# A minibinder interface on the phosphatase KdsC

The starting design is a helical minibinder of 66 residues that rests its second and third helices against 3-deoxy-D-manno-octulosonate 8-phosphate phosphatase KdsC from a Marinimicrobia bacterium.

Target sequence: MSKTVEHRLPKIKLLITDVDGVLTDGSIYLGNDGVELKRFSIHDGAAVAFARAAGLKLAVISGRYSPATESRMKELGIDEDCYQGKLNKVKIYDELCQKYDLKDDEVAYIGDDLIDAAVMEKVGIAIAVRDAHPFIKEIAHHCTEAVGGKGAFREAVELILKGQGLYEETLKTIRNRIASKDE

Starting design: HRLTKAERKRAVRERAERLAKRGWSANDIFEIVFQEFRGLTAEEFNIIADLLDELGVDAERPPPEQ

In silico complex, binder last:
């Protein structure tokens, strides 16, 4: 029996994200001497702050290794659970669940391509970005309106926090922290 | 006769391995095998992923010639 996203959202304690095609639009910019650049959305950075303030854990699993990704994850403070160069994402997923003592129905995953399929079929909430592979959209519980690199990750964070009734409270908490910087 | 589950798993793994030896990237191999087998189960995705990790295949690279 299929369950609606609404009854699953309150259980979510961890959101795992892919990088290419989710935090980026899937583009890779190659410079001289093989330097690889990536474009990350500042709005997804704000979403990381929302997730952390609400107590939602974040992790990253990427099949591709990139120094740009490493730098961005350090900048956002989520580098502890950033796994790059890992094609068997289910293996990393199982390790994360063991590390945090989590059940499958306590985890959400946002992805875009076939490498994500096995994890997405295991998690409590599978989220596809709007421009994901057709099969990924077929197996997902929710498809974002935003495309990868253009707010899809932020949309997933907001979906979870709103489904838990935490969005407005978290927004207030962040604004209070900004206002109290004078202390 | 249709392939058994075990025979299909071997065929999926063998095809992925041959593509890897020809220099295809992991993302290309997933797509090629997915299309050729008209879909893949979660277990079959994992078989490919585990094999390609063991072989050190890059997630993306230019397609090989021919």

On binder helix 2, F30 and F34 cover a hydrophobic patch formed by target L114, I115 and F135, and F45 joins them from helix 3. Further along helix 3, A49, D50 and D53 meet the target loop carrying L87 and N88, while the binder's tail passes target R64. All structures and binding outcomes here are computed predictions, with no affinity measurements behind them. Each candidate is compared with the baseline, the best design up to that point.

## Helix 3 and the tail

Candidate 1 changes N to V at position 46, which lies against target V90, and A to L at position 59, which touches target R64. Predicted binding is improved, and both substitutions enter the baseline. V46 stays against target V90, L59 reaches target G63, R64 and L87, and binder L52 now also meets L87. Valine plausibly suits a hydrophobic neighbour better than asparagine does, although this comparison alone cannot divide the credit.

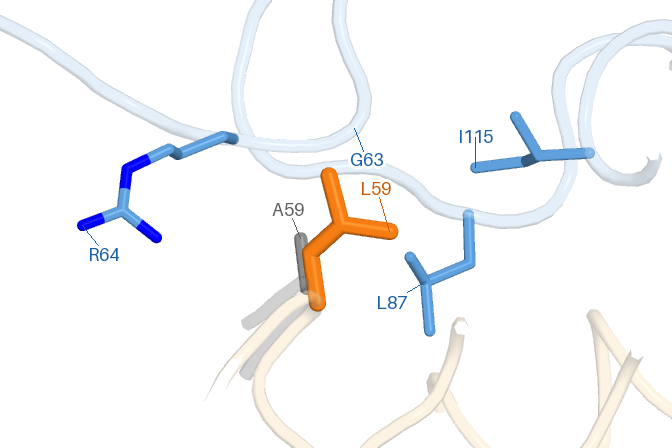
A to L at position 59 near target G63, R64 and L87, with the old side chain gray, the new one orange and target residues blue. These views use one predicted model apiece and draw its polar contacts as dashes; the text goes by what most predictions agree on, which may be fewer bonds.

Candidate 2 changes A to E at position 26 on helix 2 and L to K at position 59, both of which touch target L87. Predicted binding is greatly reduced. E26 remains against that leucine, but K59 has no lasting contact, and the baseline's salt bridge from binder E60 to target R64 disappears. A carboxylate beside leucine and a lysine near arginine are both plausible liabilities.

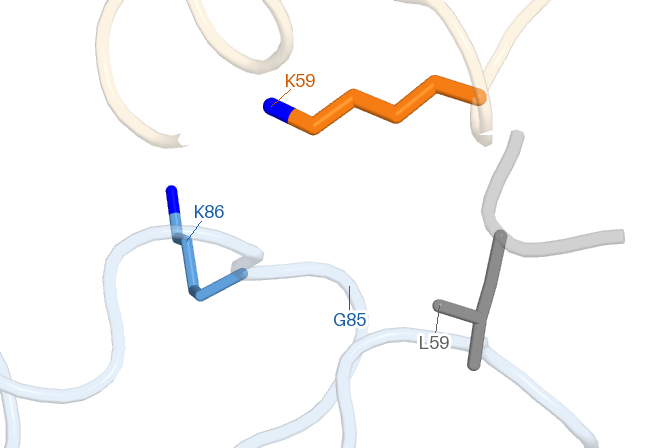
L to K at position 59 near target G85 and K86, with the old binder superimposed on the new pose.

Candidate 3 changes F to Q at position 45, where the ring contacts target L114, A117 and F135, and E to V at position 60, the partner of target R64. The result is sharply reduced predicted binding. Q45 shifts to target A118, hydrogen bonding to its backbone, while V60 bonds to target R64 through its own backbone. Binder A42 and L52 lose their contacts. The new hydrogen bonds probably cannot repay the loss of aromatic packing.

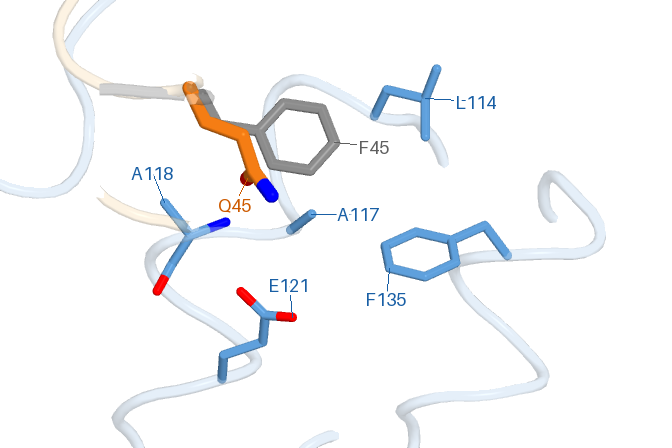
F to Q at position 45 among target L114, A117, A118 and F135.

## The hydrophobic patch and the target's L87 loop

Candidate 4 changes A to K at position 26, F to L at position 30, D to Y at position 53 and E to Y at position 60. In the baseline, A26 touches target L87, F30 covers target L114 and I115, D53 hydrogen bonds to the backbone of target L87 and N88, and E60 pairs with target R64. Predicted binding is greatly reduced. The binder cannot be placed reliably, so contacts offer no explanation.

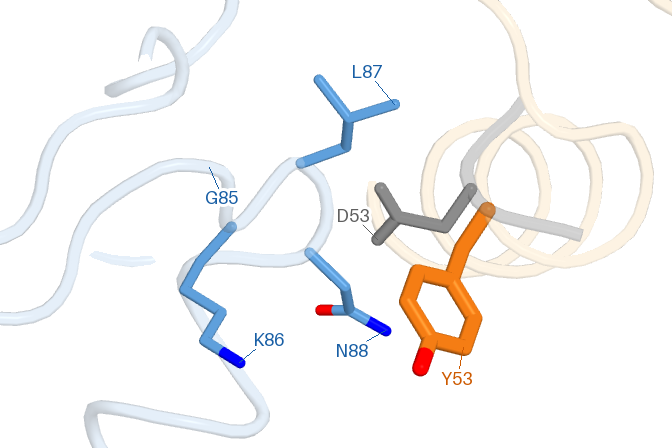
D to Y at position 53 beside target K86, L87 and N88.

Candidate 5 changes F to L at positions 30 and 45, both on target L114, along with A to F at position 49 and L to I at position 52, both on target L87. Together they leave predicted binding much reduced, and the bound arrangement is uncertain. Since every replacement is hydrophobic, the surface appears to require particular shapes as well as nonpolar character.

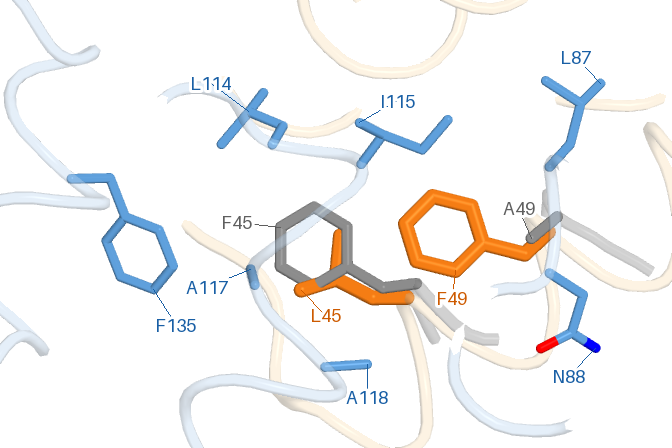
A to F at position 49 and F to L at position 45, with target L87, N88, L114 and F135.

Candidate 6 changes E to W at position 31 and A to V at position 49. The glutamate, on helix 2, touches target L114 and hydrogen bonds to target H133, while the alanine sits against target L87 and N88. Predicted binding is strongly reduced, and no dependable model of the complex emerges. Crowding at either site is possible but remains conjecture.

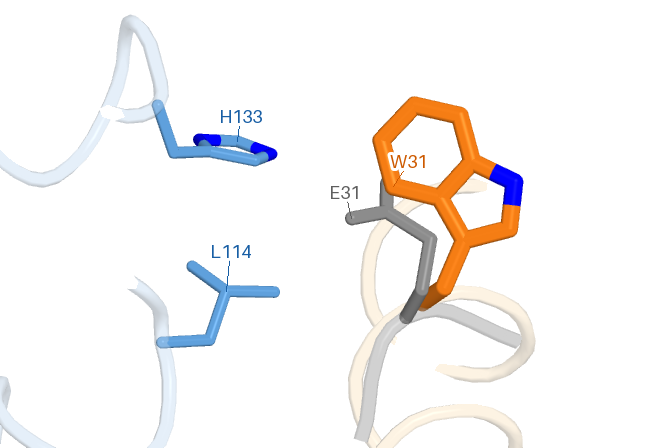
E to W at position 31 beside target L114 and H133.

Candidate 7 changes A to R at position 42 and V to Y at position 46, helix 3 sites facing target A118 and V90 respectively. Here predicted binding is reduced. R42 extends to target E121 and K122, Y46 adds target N88 and K91, and binder D50 forms a salt bridge with K91. However, binder A49 and L52 leave target L87. That loss, or repulsion between R42 and target K122, may outweigh the additions.

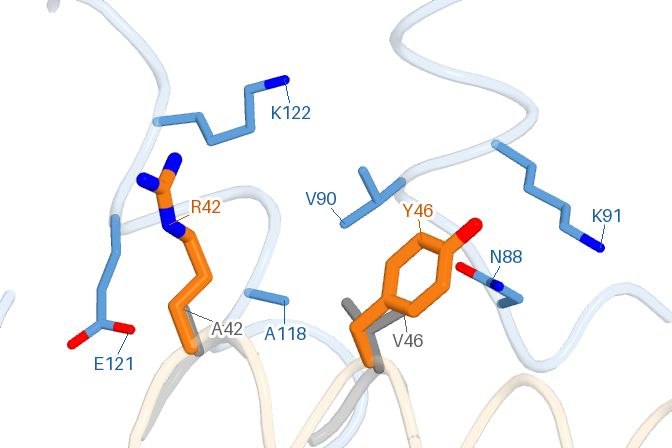
A to R at position 42 and V to Y at position 46, with target V90, K91, A118, E121 and K122.

Candidate 8 changes L to Y at position 40, a loop site grazing target F135, and D to T at position 53, which bonds to the backbone of target L87 and N88. Predicted binding is greatly reduced. Y40 only brushes target L114, T53 scarcely reaches target L87, and binder L52 and L59 lose that leucine. Threonine probably cannot reproduce the hydrogen bonds by which the carboxylate holds the target loop, though the tyrosine may also contribute.

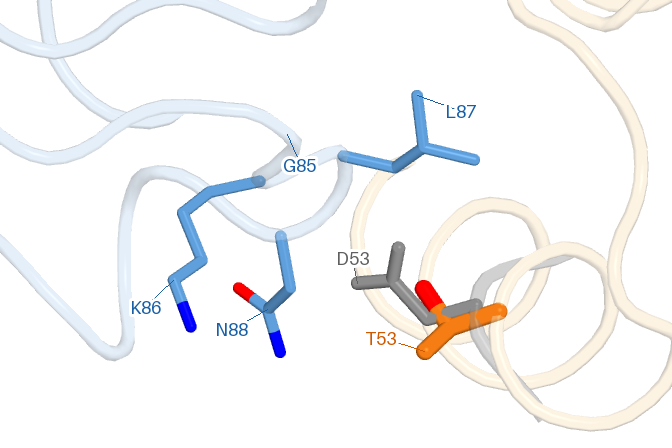
D to T at position 53 beside target K86, L87 and N88.

Candidate 9 changes V to I at position 12, F to L at position 30, L to I at position 52 and L to A at position 59. V12, on helix 1, has no regular partner, F30 covers target L114 and I115, and both leucines touch target L87. Predicted binding is reduced by a wide margin. L30 and I52 keep the same partners, but A59 makes only glancing contact, binder A49 leaves target L87, and binder F34 and A42 gain target H133 and E121 respectively. This suggests that the helices settle into a less favorable fit.

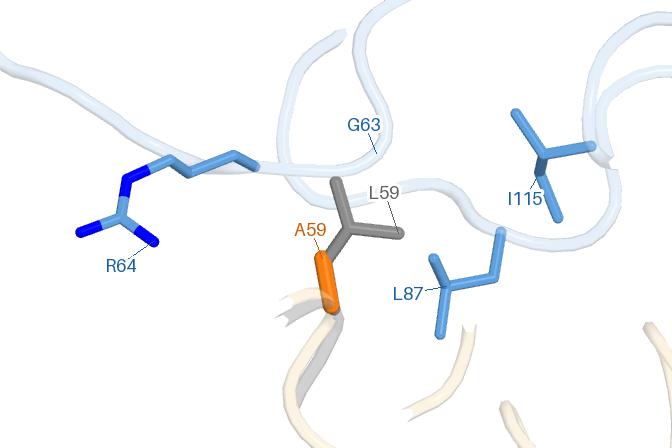
L to A at position 59 near target G63, R64 and L87.

Candidate 10 changes L to D at position 40, at the edge of target F135, and D to H at position 53, against the target's L87 loop. The pair gives severely reduced predicted binding, with no trustworthy placement of the binder. Losing the aspartate's hydrogen bonds would fit candidates 4 and 8, but a new charge near the hydrophobic patch could also be costly.

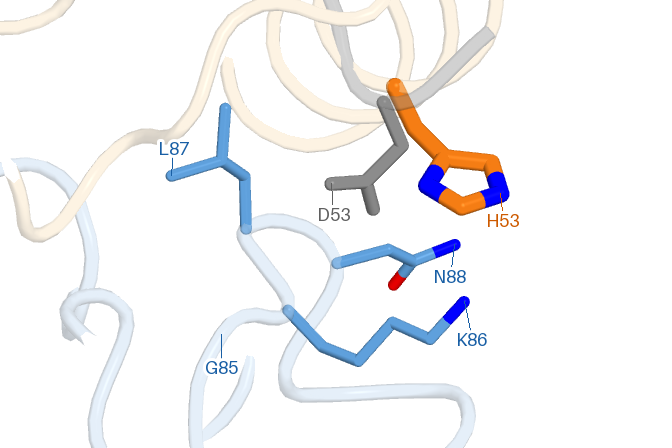
D to H at position 53 near target L87 and N88, with the variant superimposed on the earlier design's pose.

Candidate 11 changes N to H at position 27, F to G at position 30, A to N at position 42 and A to Q at position 49. Their respective target neighbours are D113 (marginally), L114 and I115, A118, and L87 and N88. Predicted binding is greatly reduced. H27, N42 and Q49 hydrogen bond to target D113, E121 and the I115 backbone respectively, but G30 hardly reaches the patch. Added polar contacts apparently fail to replace the ring, and glycine may also destabilize helix 2.

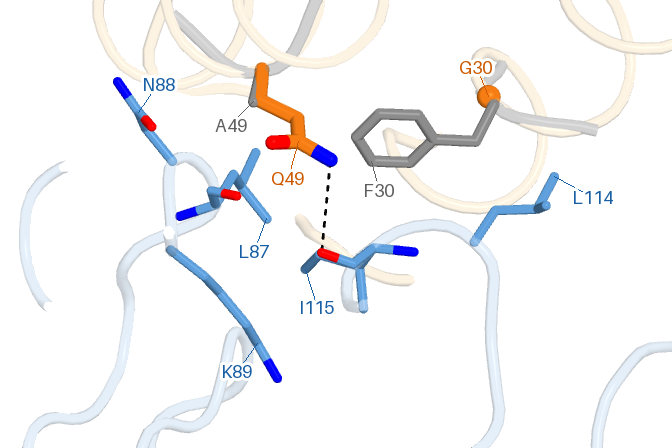
A to Q at position 49 and F to G at position 30, with target L87, N88, L114 and I115.

## The tail beside target R64

Candidate 12 changes V to I at position 12, outside the interface, and L to A at position 59, which contacts target G63, R64 and L87. Predicted binding is essentially unchanged, and the baseline stands. A59 retains only target G63, and binder L52 leaves target L87, so the lost contacts appear dispensable. By inference, candidate 9 suffers from its substitution at position 30, position 52 or both, and candidate 1 probably owes more to V46 than to L59.

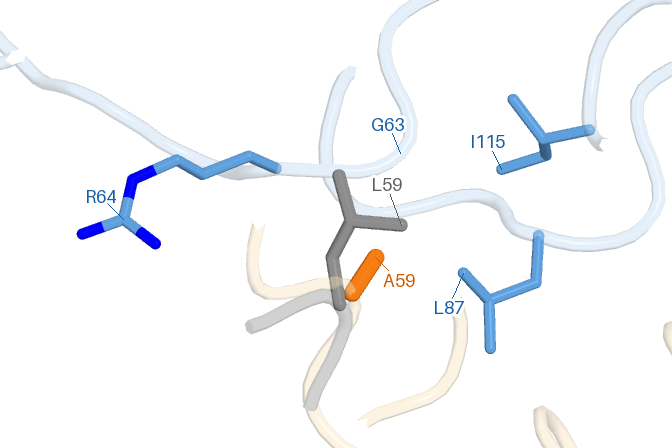
L to A at position 59, with target G63, R64, L87 and I115.

Candidate 13 changes F to Y at position 45, L to A at position 52, L to S at position 59 and E to L at position 60. F45 occupies the hydrophobic patch, both leucines touch target L87, and E60 pairs with target R64. Predicted binding is sharply reduced. Y45 loses target F135, A52 and S59 largely withdraw from target L87, and L60 lies against target D20, I28 and R64, while binder D58 takes over the salt bridge. A hydroxyl may be poorly accommodated in the patch, although its effect is not isolated.

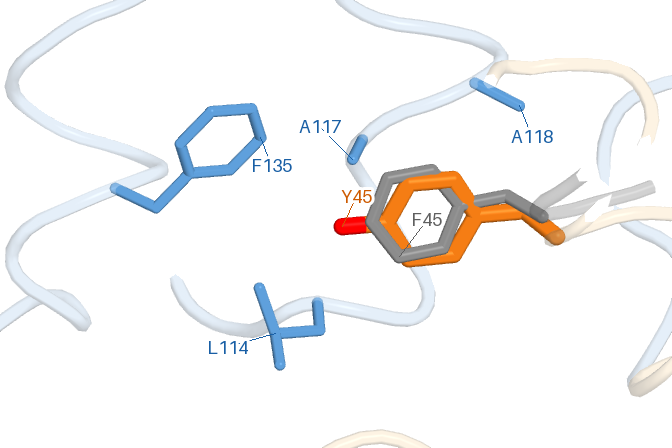
F to Y at position 45 among target L114, A117, A118 and F135.

Candidate 14 changes R to A at position 10 and R to E at position 22 on helix 1, with D to P at position 58 and E to D at position 60 in the tail. Only E60 has a steady partner, target R64. Predicted binding is improved, and all four substitutions are carried forward. D60 merely skims the arginine and the others remain out of contact, so the interface does not explain the gain. A stiffer tail or altered charge balance might contribute.

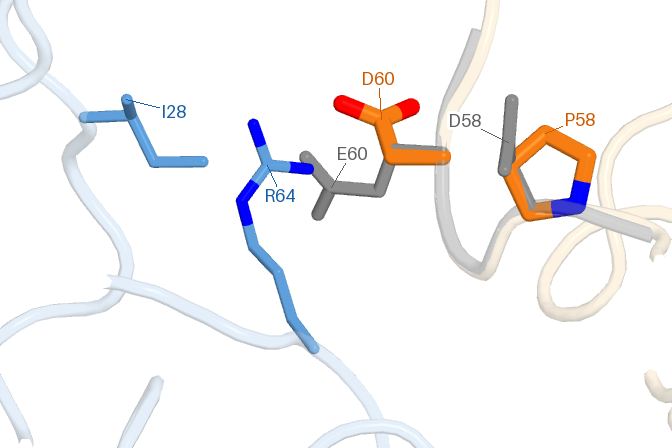
E to D at position 60 and D to P at position 58, with target I28 and R64.

Candidate 15 changes W to Y at position 24, Q to R at position 35, L to A at position 59 and R to Q at position 61. Of these, only L59 consistently touches the target, at G63, R64 and L87. With predicted binding about unchanged, none is retained. A59 keeps target G63 and R64, and binder D60 forms a salt bridge with R64, while binder E31, L52 and D53 lose some packing. These shifts are presumably minor or offset one another.

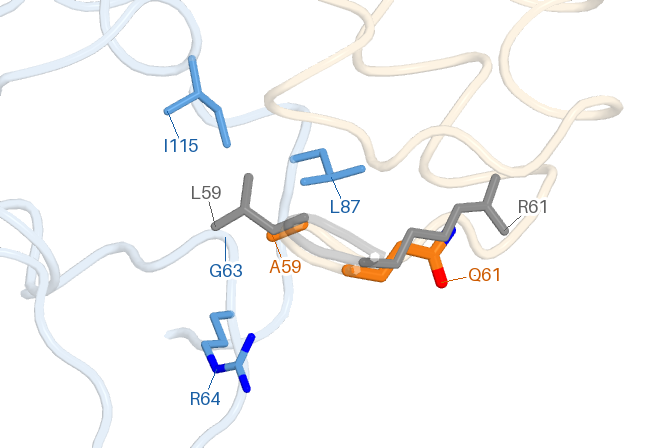
L to A at position 59 and R to Q at position 61, near target G63, R64 and L87.

## The polar edge at target D113

Candidate 16 changes N to K at position 27 and E to T at position 31. Both helix 2 residues lie near target D113, and E31 also contacts target L114 and H133. Predicted binding is effectively unchanged, leaving the baseline in place. K27 forms a salt bridge with target D113, whereas T31 gives up the H133 hydrogen bond and most of its packing. Better charge pairing may balance those losses, or this edge may contribute little.

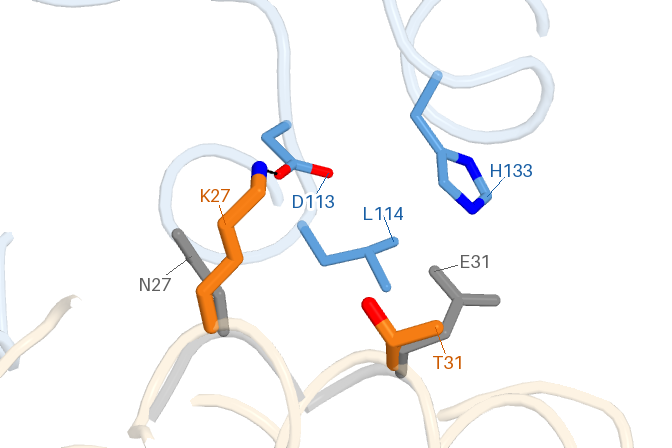
E to T at position 31 and N to K at position 27, with target D113, L114 and H133.

Candidate 17 changes E to K at position 22, N to K at position 27, R to G at position 38 and A to G at position 49. E22 and R38 lack regular partners, N27 grazes target D113, and A49 rests on target L87 and N88. Predicted binding is roughly unchanged, and the baseline is kept. K27 again pairs with target D113, G49 makes only faint contact, and binder D53 and L59 lose packing on target K86 and L87 respectively. Position 49 seems to tolerate shrinking, though the salt bridge could mask a cost.

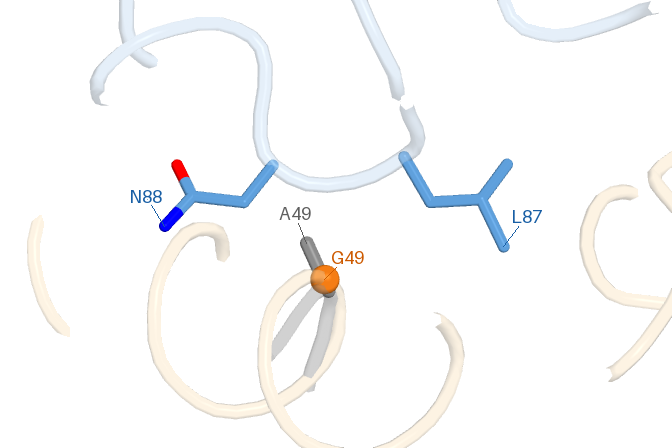
A to G at position 49 beside target L87 and N88.

## The interface as a whole

Candidate 14 is the best design overall, with a confidently modelled interface and greatly improved predicted binding relative to the start. It carries V46 and L59 from candidate 1, together with A10, E22, P58 and D60.

Final design: HRLTKAERKAAVRERAERLAKEGWSANDIFEIVFQEFRGLTAEEFVIIADLLDELGVPLDRPPPEQ

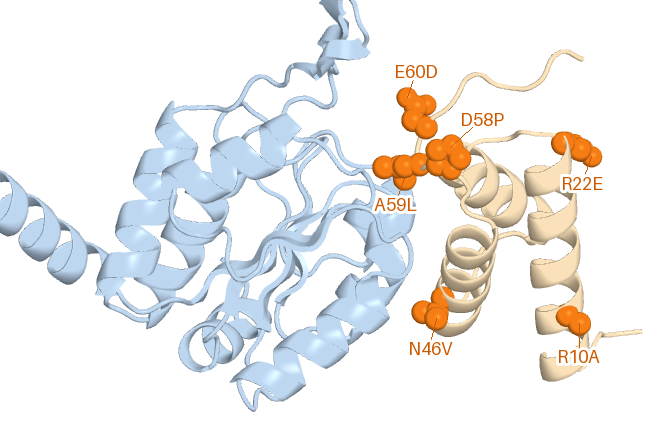
The final complex, with the target pale blue, the binder pale orange and side chains that differ from the start as orange spheres.

The predictions favor a binder that holds both the hydrophobic patch and the target's L87 loop. Phenylalanines at binder positions 30 and 45, alongside the untested F34, cover target L114, I115, A117 and F135, and aspartate at position 53 bonds to the backbone of target L87 and N88. Every candidate replacing F30, F45 or D53 fares far worse, although each also carries other substitutions.

Around these anchors, the predictions favor compact side chains: valine at position 46 against target V90, alanine at positions 26 and 42, and alanine or glycine at position 49. There is more freedom at position 59, which accepts leucine or alanine, and salt bridges to target R64 or D113 appear optional. The changes to avoid, on this computed evidence, are shrinking the phenylalanines or making them polar, replacing D53, and adding bulk or charge at the compact positions, even where doing so creates new contacts.